# Fitting a Minibinder to a Surface of Rings and Charges

The binding site on this bacterial MmcQ/YjbR family DNA-binding protein mixes exposed aromatic rings with arginine and lysine side chains. The rings offer surface to bury, but burying a nearby charge is costly unless something replaces the water around it. Our 70-residue helical minibinder has to handle both in the same small space.

The target sequence: MPRDIAGDLARLALSLPETQQRETWGEQTFRVQDKIFLTLSPDGALASLRTTMEQQTELIAMDPTSFSVAPYTGRFGWVLVHLATVDPDLVGEFVVAAWRRTAPRRVVASYERATVDGEDTGRVGRRRSL

The starting binder: SMKKFSPEEIDRFADEIYDVYLSSDDDDEEEILDADEALQYLYWSVTYGSGEAYRMAKRILAKILRRRAA

Here is the predicted structure of the unmutated complex.
Amino acid sequence: MPRDIAGDLARLALSLPETQQRETWGEQTFRVQDKIFLTLSPDGALASLRTTMEQQTELIAMDPTSFSVAPYTGRFGWVLVHLATVDPDLVGEFVVAAWRRTAPRRVVASYERATVDGEDTGRVGRRRSL
Amino acid sequence: SMKKFSPEEIDRFADEIYDVYLSSDDDDEEEILDADEALQYLYWSVTYGSGEAYRMAKRILAKILRRRAA
Repeated sequence: MPRDIAGDLARLALSLPETQQRETWGEQTFRVQDKIFLTLSPDGALASLRTTMEQQTELIAMDPTSFSVAPYTGRFGWVLVHLATVDPDLVGEFVVAAWRRTAPRRVVASYERATVDGEDTGRVGRRRSL
Repeated sequence: SMKKFSPEEIDRFADEIYDVYLSSDDDDEEEILDADEALQYLYWSVTYGSGEAYRMAKRILAKILRRRAA
């Protein structure tokens, strides 16, 4: 069975706090507090991701077959992704990065705390060994 | 049927959105994200020939400009 990269990206995006999926003109859009950070084309062949201009440049240099400047939005860092050829782990990392850049700071802080909660970094809850 | 857009009209509108984006206060994250969204709807209006996507892009830009004027 061919890998369903578009489906994998959708599931990843929806696993992120406060992310909602909404269909808009046949594209699937993924939004945090109604702000879009990922789109999937109707046929599942293309994605677009909100990245920085620096990230866009790096991704295109790394894999120009899979990454290109998105039409119009590319001037502000969006990248177009060809899902048939892309490294799925790489694009997954950038889905999370796009969400992190788009979500409210409080939402990101809560997520970051949960992902590093195995370290003793809390301001409360750890009793001193006295 | 779907609305047809002249390339010149689209380019002028894209320039308006770009000007907002470039002139936004770095601290106004909501305005920056709104400009980004307006550009996304403009992309959809061109890609799918959607007059509704075009009107949404216009509505978002108008919202930004009203807030600036207030």

At the start, the binder's first helix lies against target Y72, R75 and F76. Its second helix crosses the site, pairing acidic side chains with target R31, K35, R50 and R105, while its third touches target W25.

Each candidate is made from the current lead, the best design so far, and mutations always refer to the binder. Nothing here has been assayed: the structures and every effect on binding are a model's predictions.

## 1. I32P

Were the binder to take on I32P, the predicted result would be a large loss of binding. Binder I32 only grazes target R50, yet the proline variant cannot be placed reliably on the target. Proline lacks the backbone NH that a helix uses for hydrogen bonding, so the likely cause is distortion of helix 2. The starting design remains the current lead.

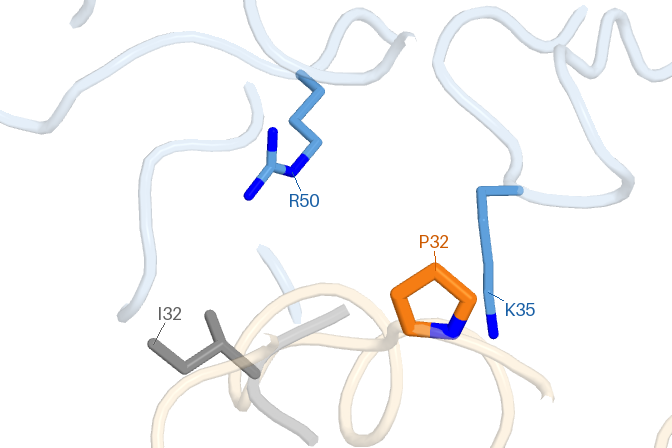
I32P, laid onto the earlier design's pose, with the old side chain in gray, the new one in orange and target K35 and R50 in blue. Only one of the repeated predictions is pictured each time, with dashes for its possible hydrogen bonds; the description keeps to bonds found in a majority of the models.

## 2. I10E

When I10E is modeled, the complex with the target is destabilized. Binder I10, in helix 1, rests against target Y72, and with glutamate there the binding arrangement becomes uncertain. Pressing a carboxylate against a ring probably costs hydration and returns little, so isoleucine stays.

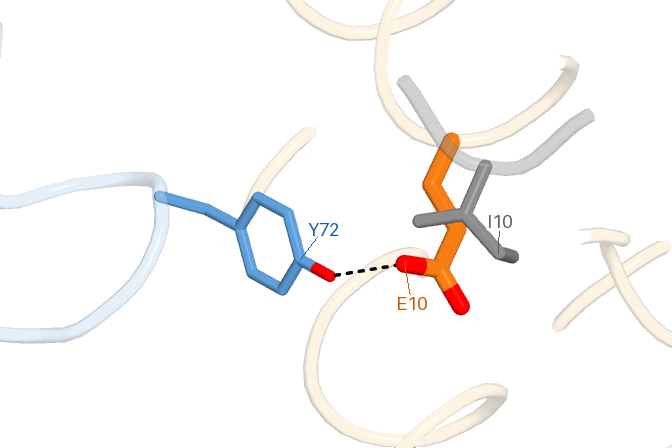
I10E beside target Y72.

## 3. D36E

The D36E substitution enhances predicted affinity for the target. Binder D36, in helix 2, forms a salt bridge with target R50, and both hydrogen bonds to and leans on target W78. Glutamate keeps the polar interactions while shifting its packing to target R50 and F76. The extra methylene seems to let the same charge sit more comfortably among these residues. This candidate becomes the current lead.

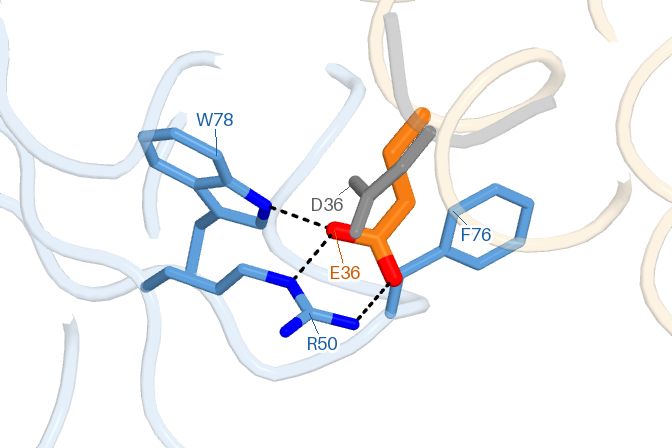
D36E among target R50, F76 and W78.

## 4. E36Y/L39V/V46I

For E36Y/L39V/V46I, the prediction is that binding worsens sharply. In the current lead, these helix 2 positions all meet the target: E36 pairs with R50, L39 lies against Y72, T73 and F76, and V46 touches Y72. The variant gives no dependable picture of the complex. Losing the salt bridge is a plausible cause, but it cannot be separated from the other changes, and none is kept.

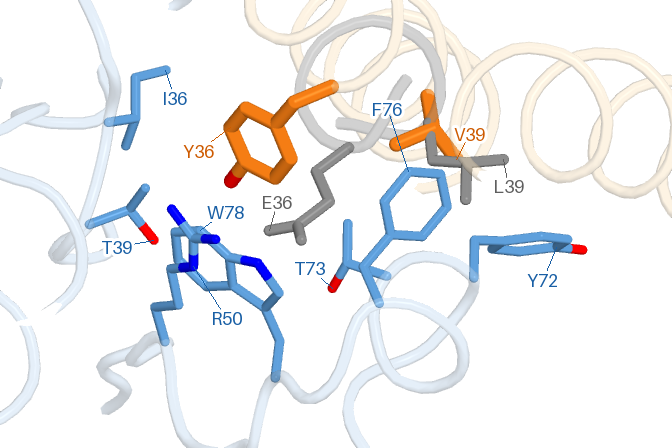
E36Y and L39V with target residues including R50, Y72, F76 and W78.

## 5. Y18K

Relative to the current lead, Y18K makes the modeled interaction much weaker. Binder Y18, in helix 1, lies against target R75 and F76 and hydrogen bonds to the backbone of target Y72. Lysine still reaches R75 and F76 but loses that bond. It also trades a broad ring for a positive charge beside an arginine, which probably adds to the cost. Tyrosine stays.

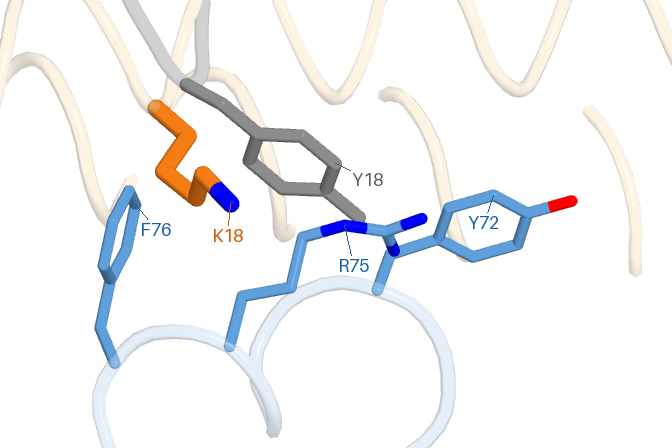
Y18K next to target Y72, R75 and F76.

## 6. E30R

In silico, the E30R variant's affinity declines relative to the current lead. Binder E30, in helix 2, just brushes target K35, whereas arginine finds no lasting partner. Farther off, binder E52 loses its contact with target W25. Reversing a charge near a lysine may be unfavorable even without close contact, and the mutation is dropped.

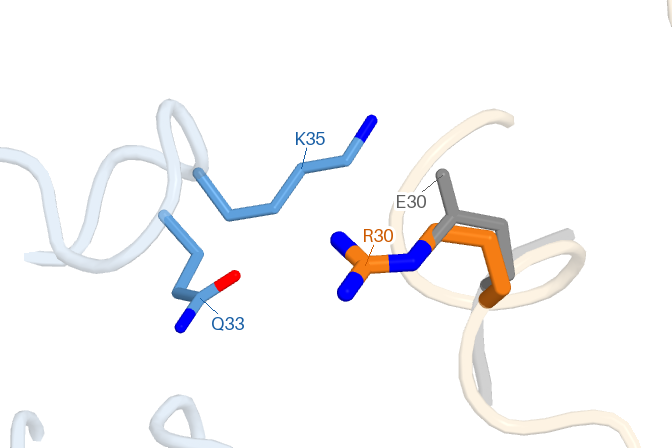
E30R near target Q33 and K35.

## 7. L39S

Were the binder to take on L39S, the result would be a large improvement in predicted binding. Leucine at this helix 2 position contacts target Y72, T73 and F76. Serine keeps the F76 contact and hydrogen bonds to the backbone of Y72, while binder I17 now reaches target F76 too. The smaller side chain may relieve crowding, and the new bond may help. L39S joins D36E in the current lead.

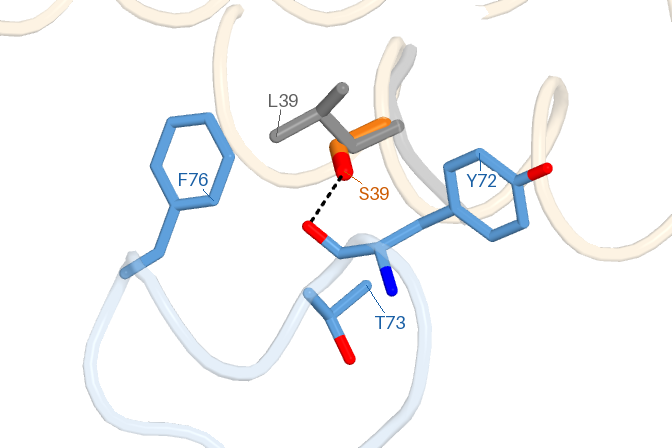
L39S with target Y72, T73 and F76.

## 8. A35V

When A35V is modeled, the complex is essentially unaffected. Binder A35, in helix 2, scarcely reaches target F76, and valine makes fuller contact. That gain may be too small to matter, or offset by valine's weaker preference for helices. Alanine is retained.

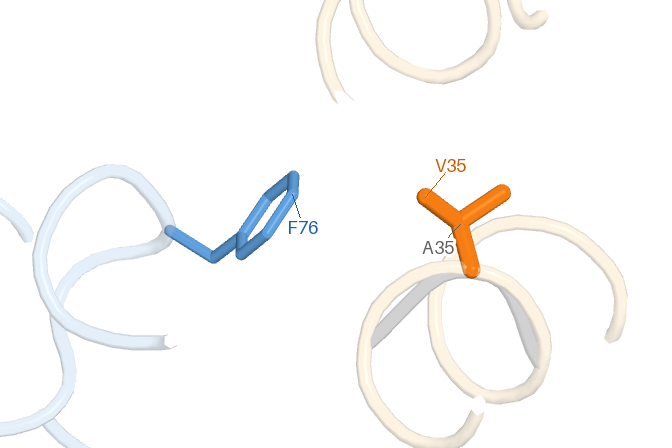
A35V beside target F76.

## 9. S39F

The S39F substitution greatly reduces predicted affinity. Phenylalanine spreads across target Y72, T73, R75 and F76, but serine's hydrogen bond disappears, as does the contact between binder I17 and target F76. A rigid ring may prop the surfaces apart even as it touches more of the target. Serine stays.

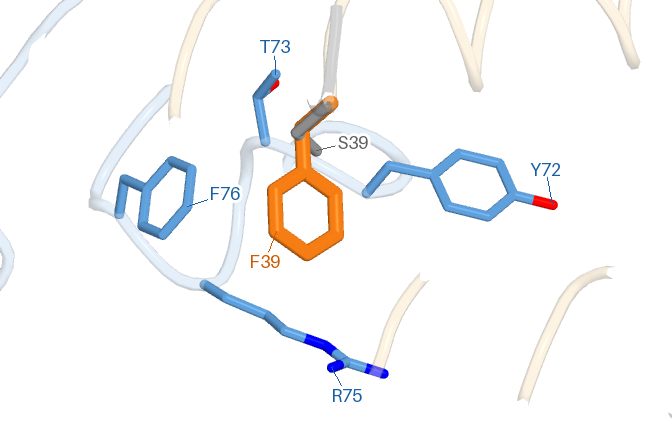
S39F among target Y72, T73, R75 and F76.

## 10. S39M

With S39M, predicted binding holds about level. Methionine settles against target Y72, T73 and F76 without serine's hydrogen bond. Binder I17 also loses target F76, and binder W44 loses target I36. Neither the bond nor the I17 contact looks indispensable, then, and a flexible chain may fit where leucine and phenylalanine are awkward. The current lead is unchanged.

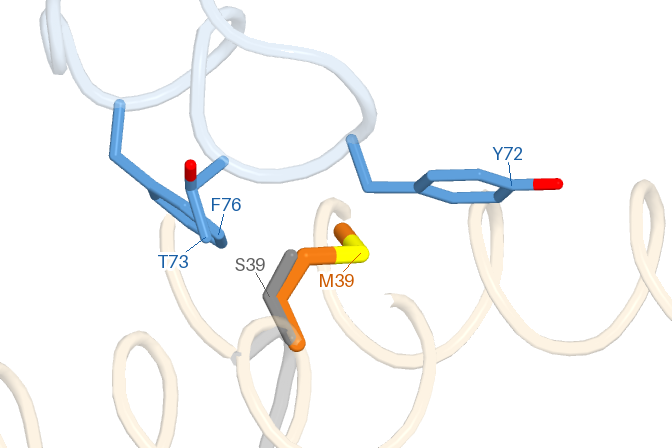
S39M alongside target Y72, T73 and F76.

## 11. I10V

Relative to the current lead, I10V makes the computed interaction neither clearly stronger nor weaker. Valine preserves this helix 1 position's contact with target Y72, although a salt bridge that binder E30 now makes with target K35 is lost. Together with I10E, this suggests that nonpolar character matters more here than exact size. Isoleucine is kept.

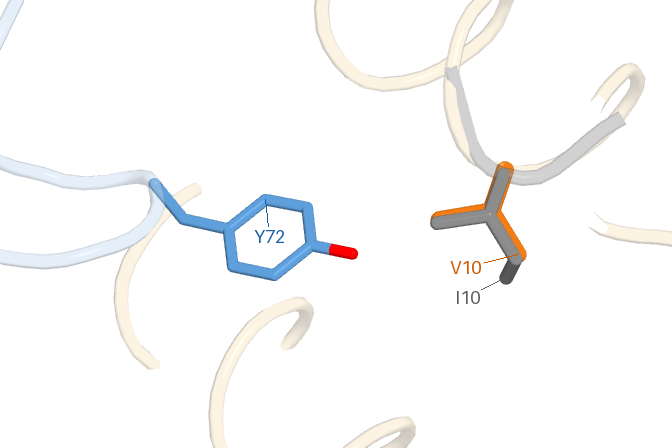
I10V next to target Y72.

## 12. L42M/W44S/Y48M

The computed affinity of L42M/W44S/Y48M falls far below that of the current lead. Before mutation, binder L42 touches target Y72, W44 covers target T24, W25, E27, T29 and I36, and Y48 lies against target W25 and E27. Both binder aromatics also hydrogen bond to target E27.

The variant has no trustworthy placement and is discarded. Shrinking tryptophan to serine is a natural suspect, but the blame could be shared among these helix 2 mutations.

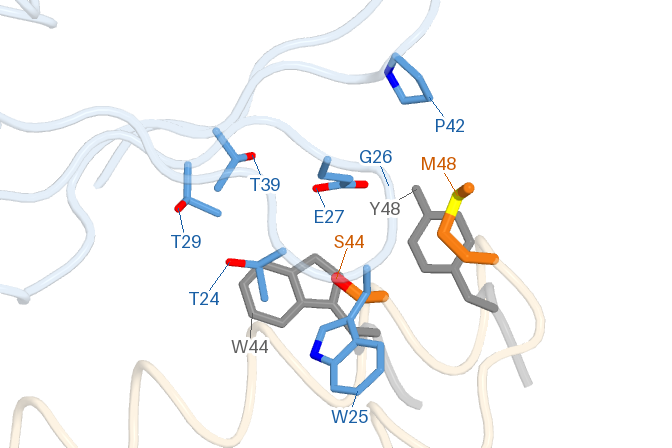
W44S and Y48M with target residues including T24, W25, E27 and T29.

## 13. S39Q

Were the binder to take on S39Q, little change in binding would be expected. Like serine, glutamine hydrogen bonds to the backbone of target Y72, and it also lies along target Y72, T73 and F76. Binder Y21 gains a bond to the backbone of target F76, while binder E30 loses its bridge to target K35. These changes may roughly cancel, and serine stays.

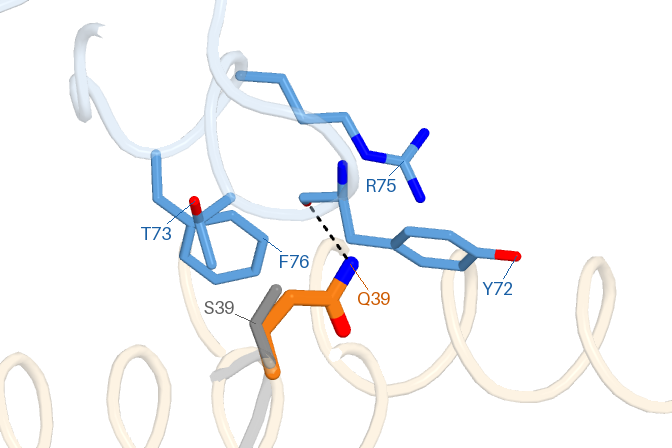
S39Q with target Y72, T73, R75 and F76.

## 14. E30D/E37D/Q40M

When E30D/E37D/Q40M is modeled, the complex is stabilized. All three mutations lie in helix 2. Shortening binder E30 reduces its salt bridge with target K35 to a glancing contact. Binder E37 only skims K35, but D37 pairs with target R50 and hydrogen bonds to the backbone of target I36. Binder M40 keeps glutamine's contact with target T73 and adds target W78.

The neighbors adjust too. Binder Y21 bonds to the backbone of target F76, and the backbones of binder L33 and E36 bond to target R50 and W78, respectively. In exchange, E36 gives up its packing against R50 and its side-chain bond to W78, and binder S39 loses its bond to target Y72.

The helix appears to settle differently, though no single mutation can claim the gain. All three enter the current lead.

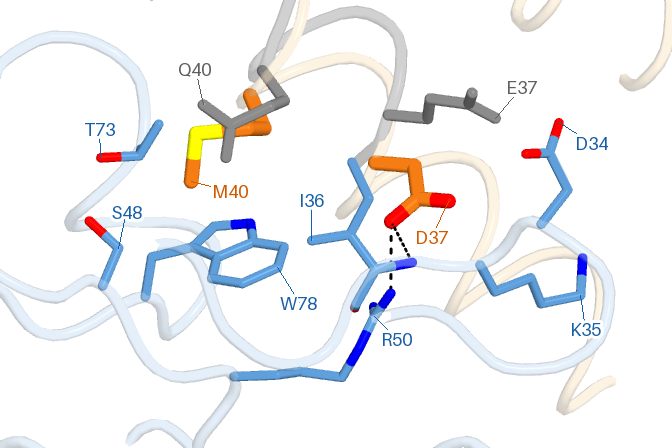
E37D and Q40M with target residues including K35, I36, R50, T73 and W78.

## 15. R12A

The R12A substitution is roughly neutral for predicted affinity. Neither arginine nor alanine at this helix 1 position makes lasting contact with the target, which fits the outcome. The mutation is not carried forward.

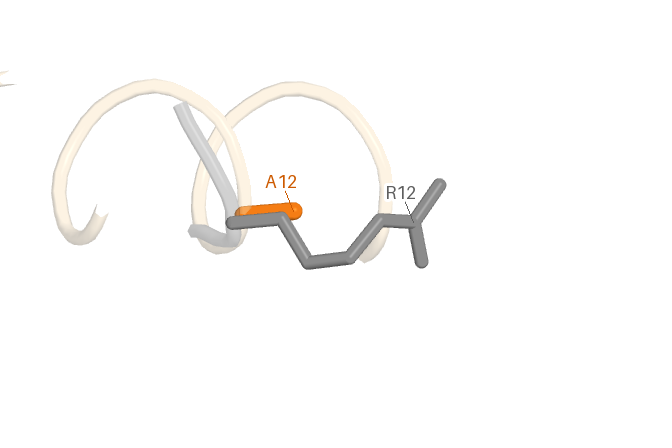
R12A, with no target residue close enough to draw.

## 16. E9D/Y43S/V46A

For E9D/Y43S/V46A, modeled binding worsens. Binder position 9, in helix 1, stays out of steady contact. In helix 2, Y43 covers target A70, P71 and T73, whereas serine touches target Y72 instead, and A46 keeps valine's contact with Y72.

Elsewhere, binder D11 and E36 gain hydrogen bonds to target Y72 and W78, and binder M40 reaches target T39, but binder A14, Y21 and L33 lose their bonds to target R75, F76 and R50. Uncovering the patch beneath the tyrosine may contribute, though that mutation is not tested alone. The current lead stands.

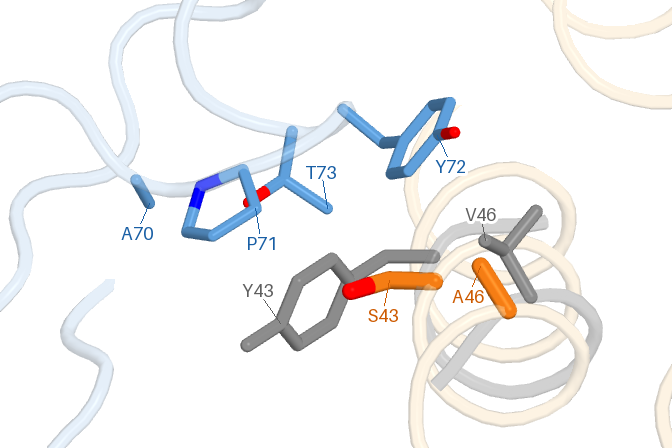
Y43S and V46A near target A70, P71, Y72 and T73.

## 17. D27E

Relative to the current lead, D27E leaves the predicted interaction about as strong. This binder loop position keeps its negative charge and has no persistent target partner in either form. Aspartate stays.

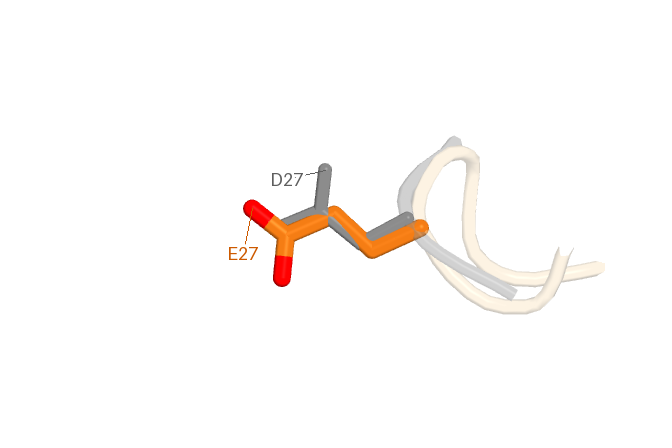
D27E, with no target residue within drawing range.

## 18. R68L

In silico, the R68L variant's affinity drops steeply from that of the current lead. Neither side chain at this helix 3 position holds onto the target, yet the distant interface shifts. Binder Y21, L33 and E36 lose backbone-mediated hydrogen bonds with target F76, R50 and W78. Binder A35 meets target F76, and E36 regains its earlier contacts with R50 and W78. Local contacts do not explain the large loss, though an effect on the binder's own fold is possible. Arginine stays.

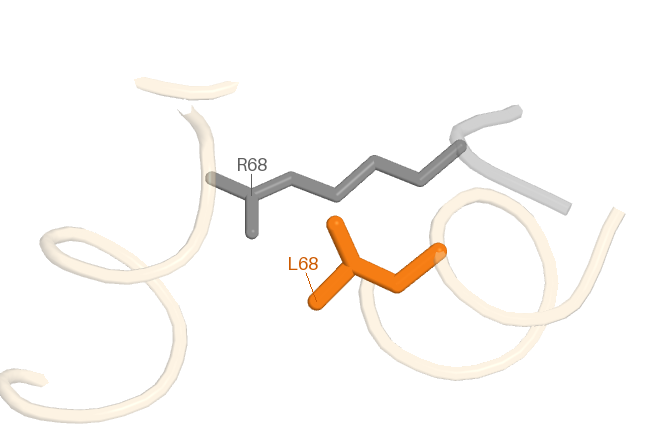
R68L, with no target residue near enough to show.

## What this target wants

The best design overall is candidate 14, which carries E30D/D36E/E37D/L39S/Q40M. It is predicted to bind far better than the starting design, and its interface is modeled with confidence.

Its sequence: SMKKFSPEEIDRFADEIYDVYLSSDDDDEDEILDAEDASMYLYWSVTYGSGEAYRMAKRILAKILRRRAA

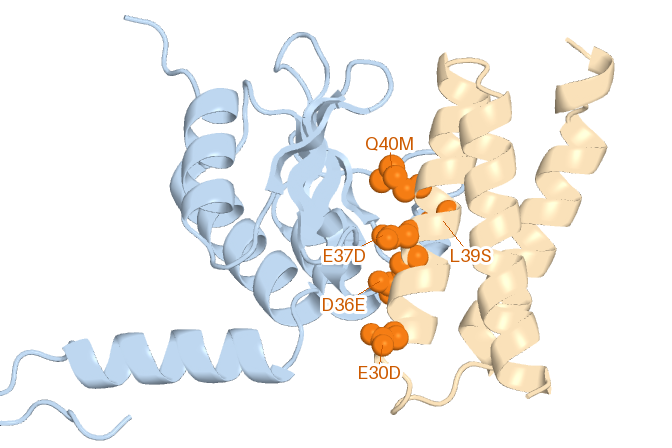
The whole final complex, with the target in pale blue, the binder in pale orange and side chains that differ from the start as orange spheres.

The predictions favor acidic side chains facing the target's positive charges. Binder E36 and D37 share target R50, and E36 also reaches target R101. Glutamate outperforms aspartate at position 36, while D37 and the nonpolar M40 are supported only as a package with D30. Binder D15, E29 and D34 add bridges to target R75, R105 and K35.

Around the target's rings, the predictions favor aromatic and nonpolar cover: binder Y18 against target R75 and F76, and isoleucine or valine at binder position 10 against target Y72. Binder Y43, near target P71, and W44 and Y48, near target W25 and E27, also look worth keeping, though that evidence comes from combined mutations. Binder position 39 does best with a small or flexible side chain, meaning serine, methionine or glutamine rather than leucine or phenylalanine.

In the binder, the predictions argue against proline at position 32, glutamate at 10, lysine at 18 and arginine at 30. They also disfavor leucine at 68, so even a position with no steady target contact deserves a check before it is changed.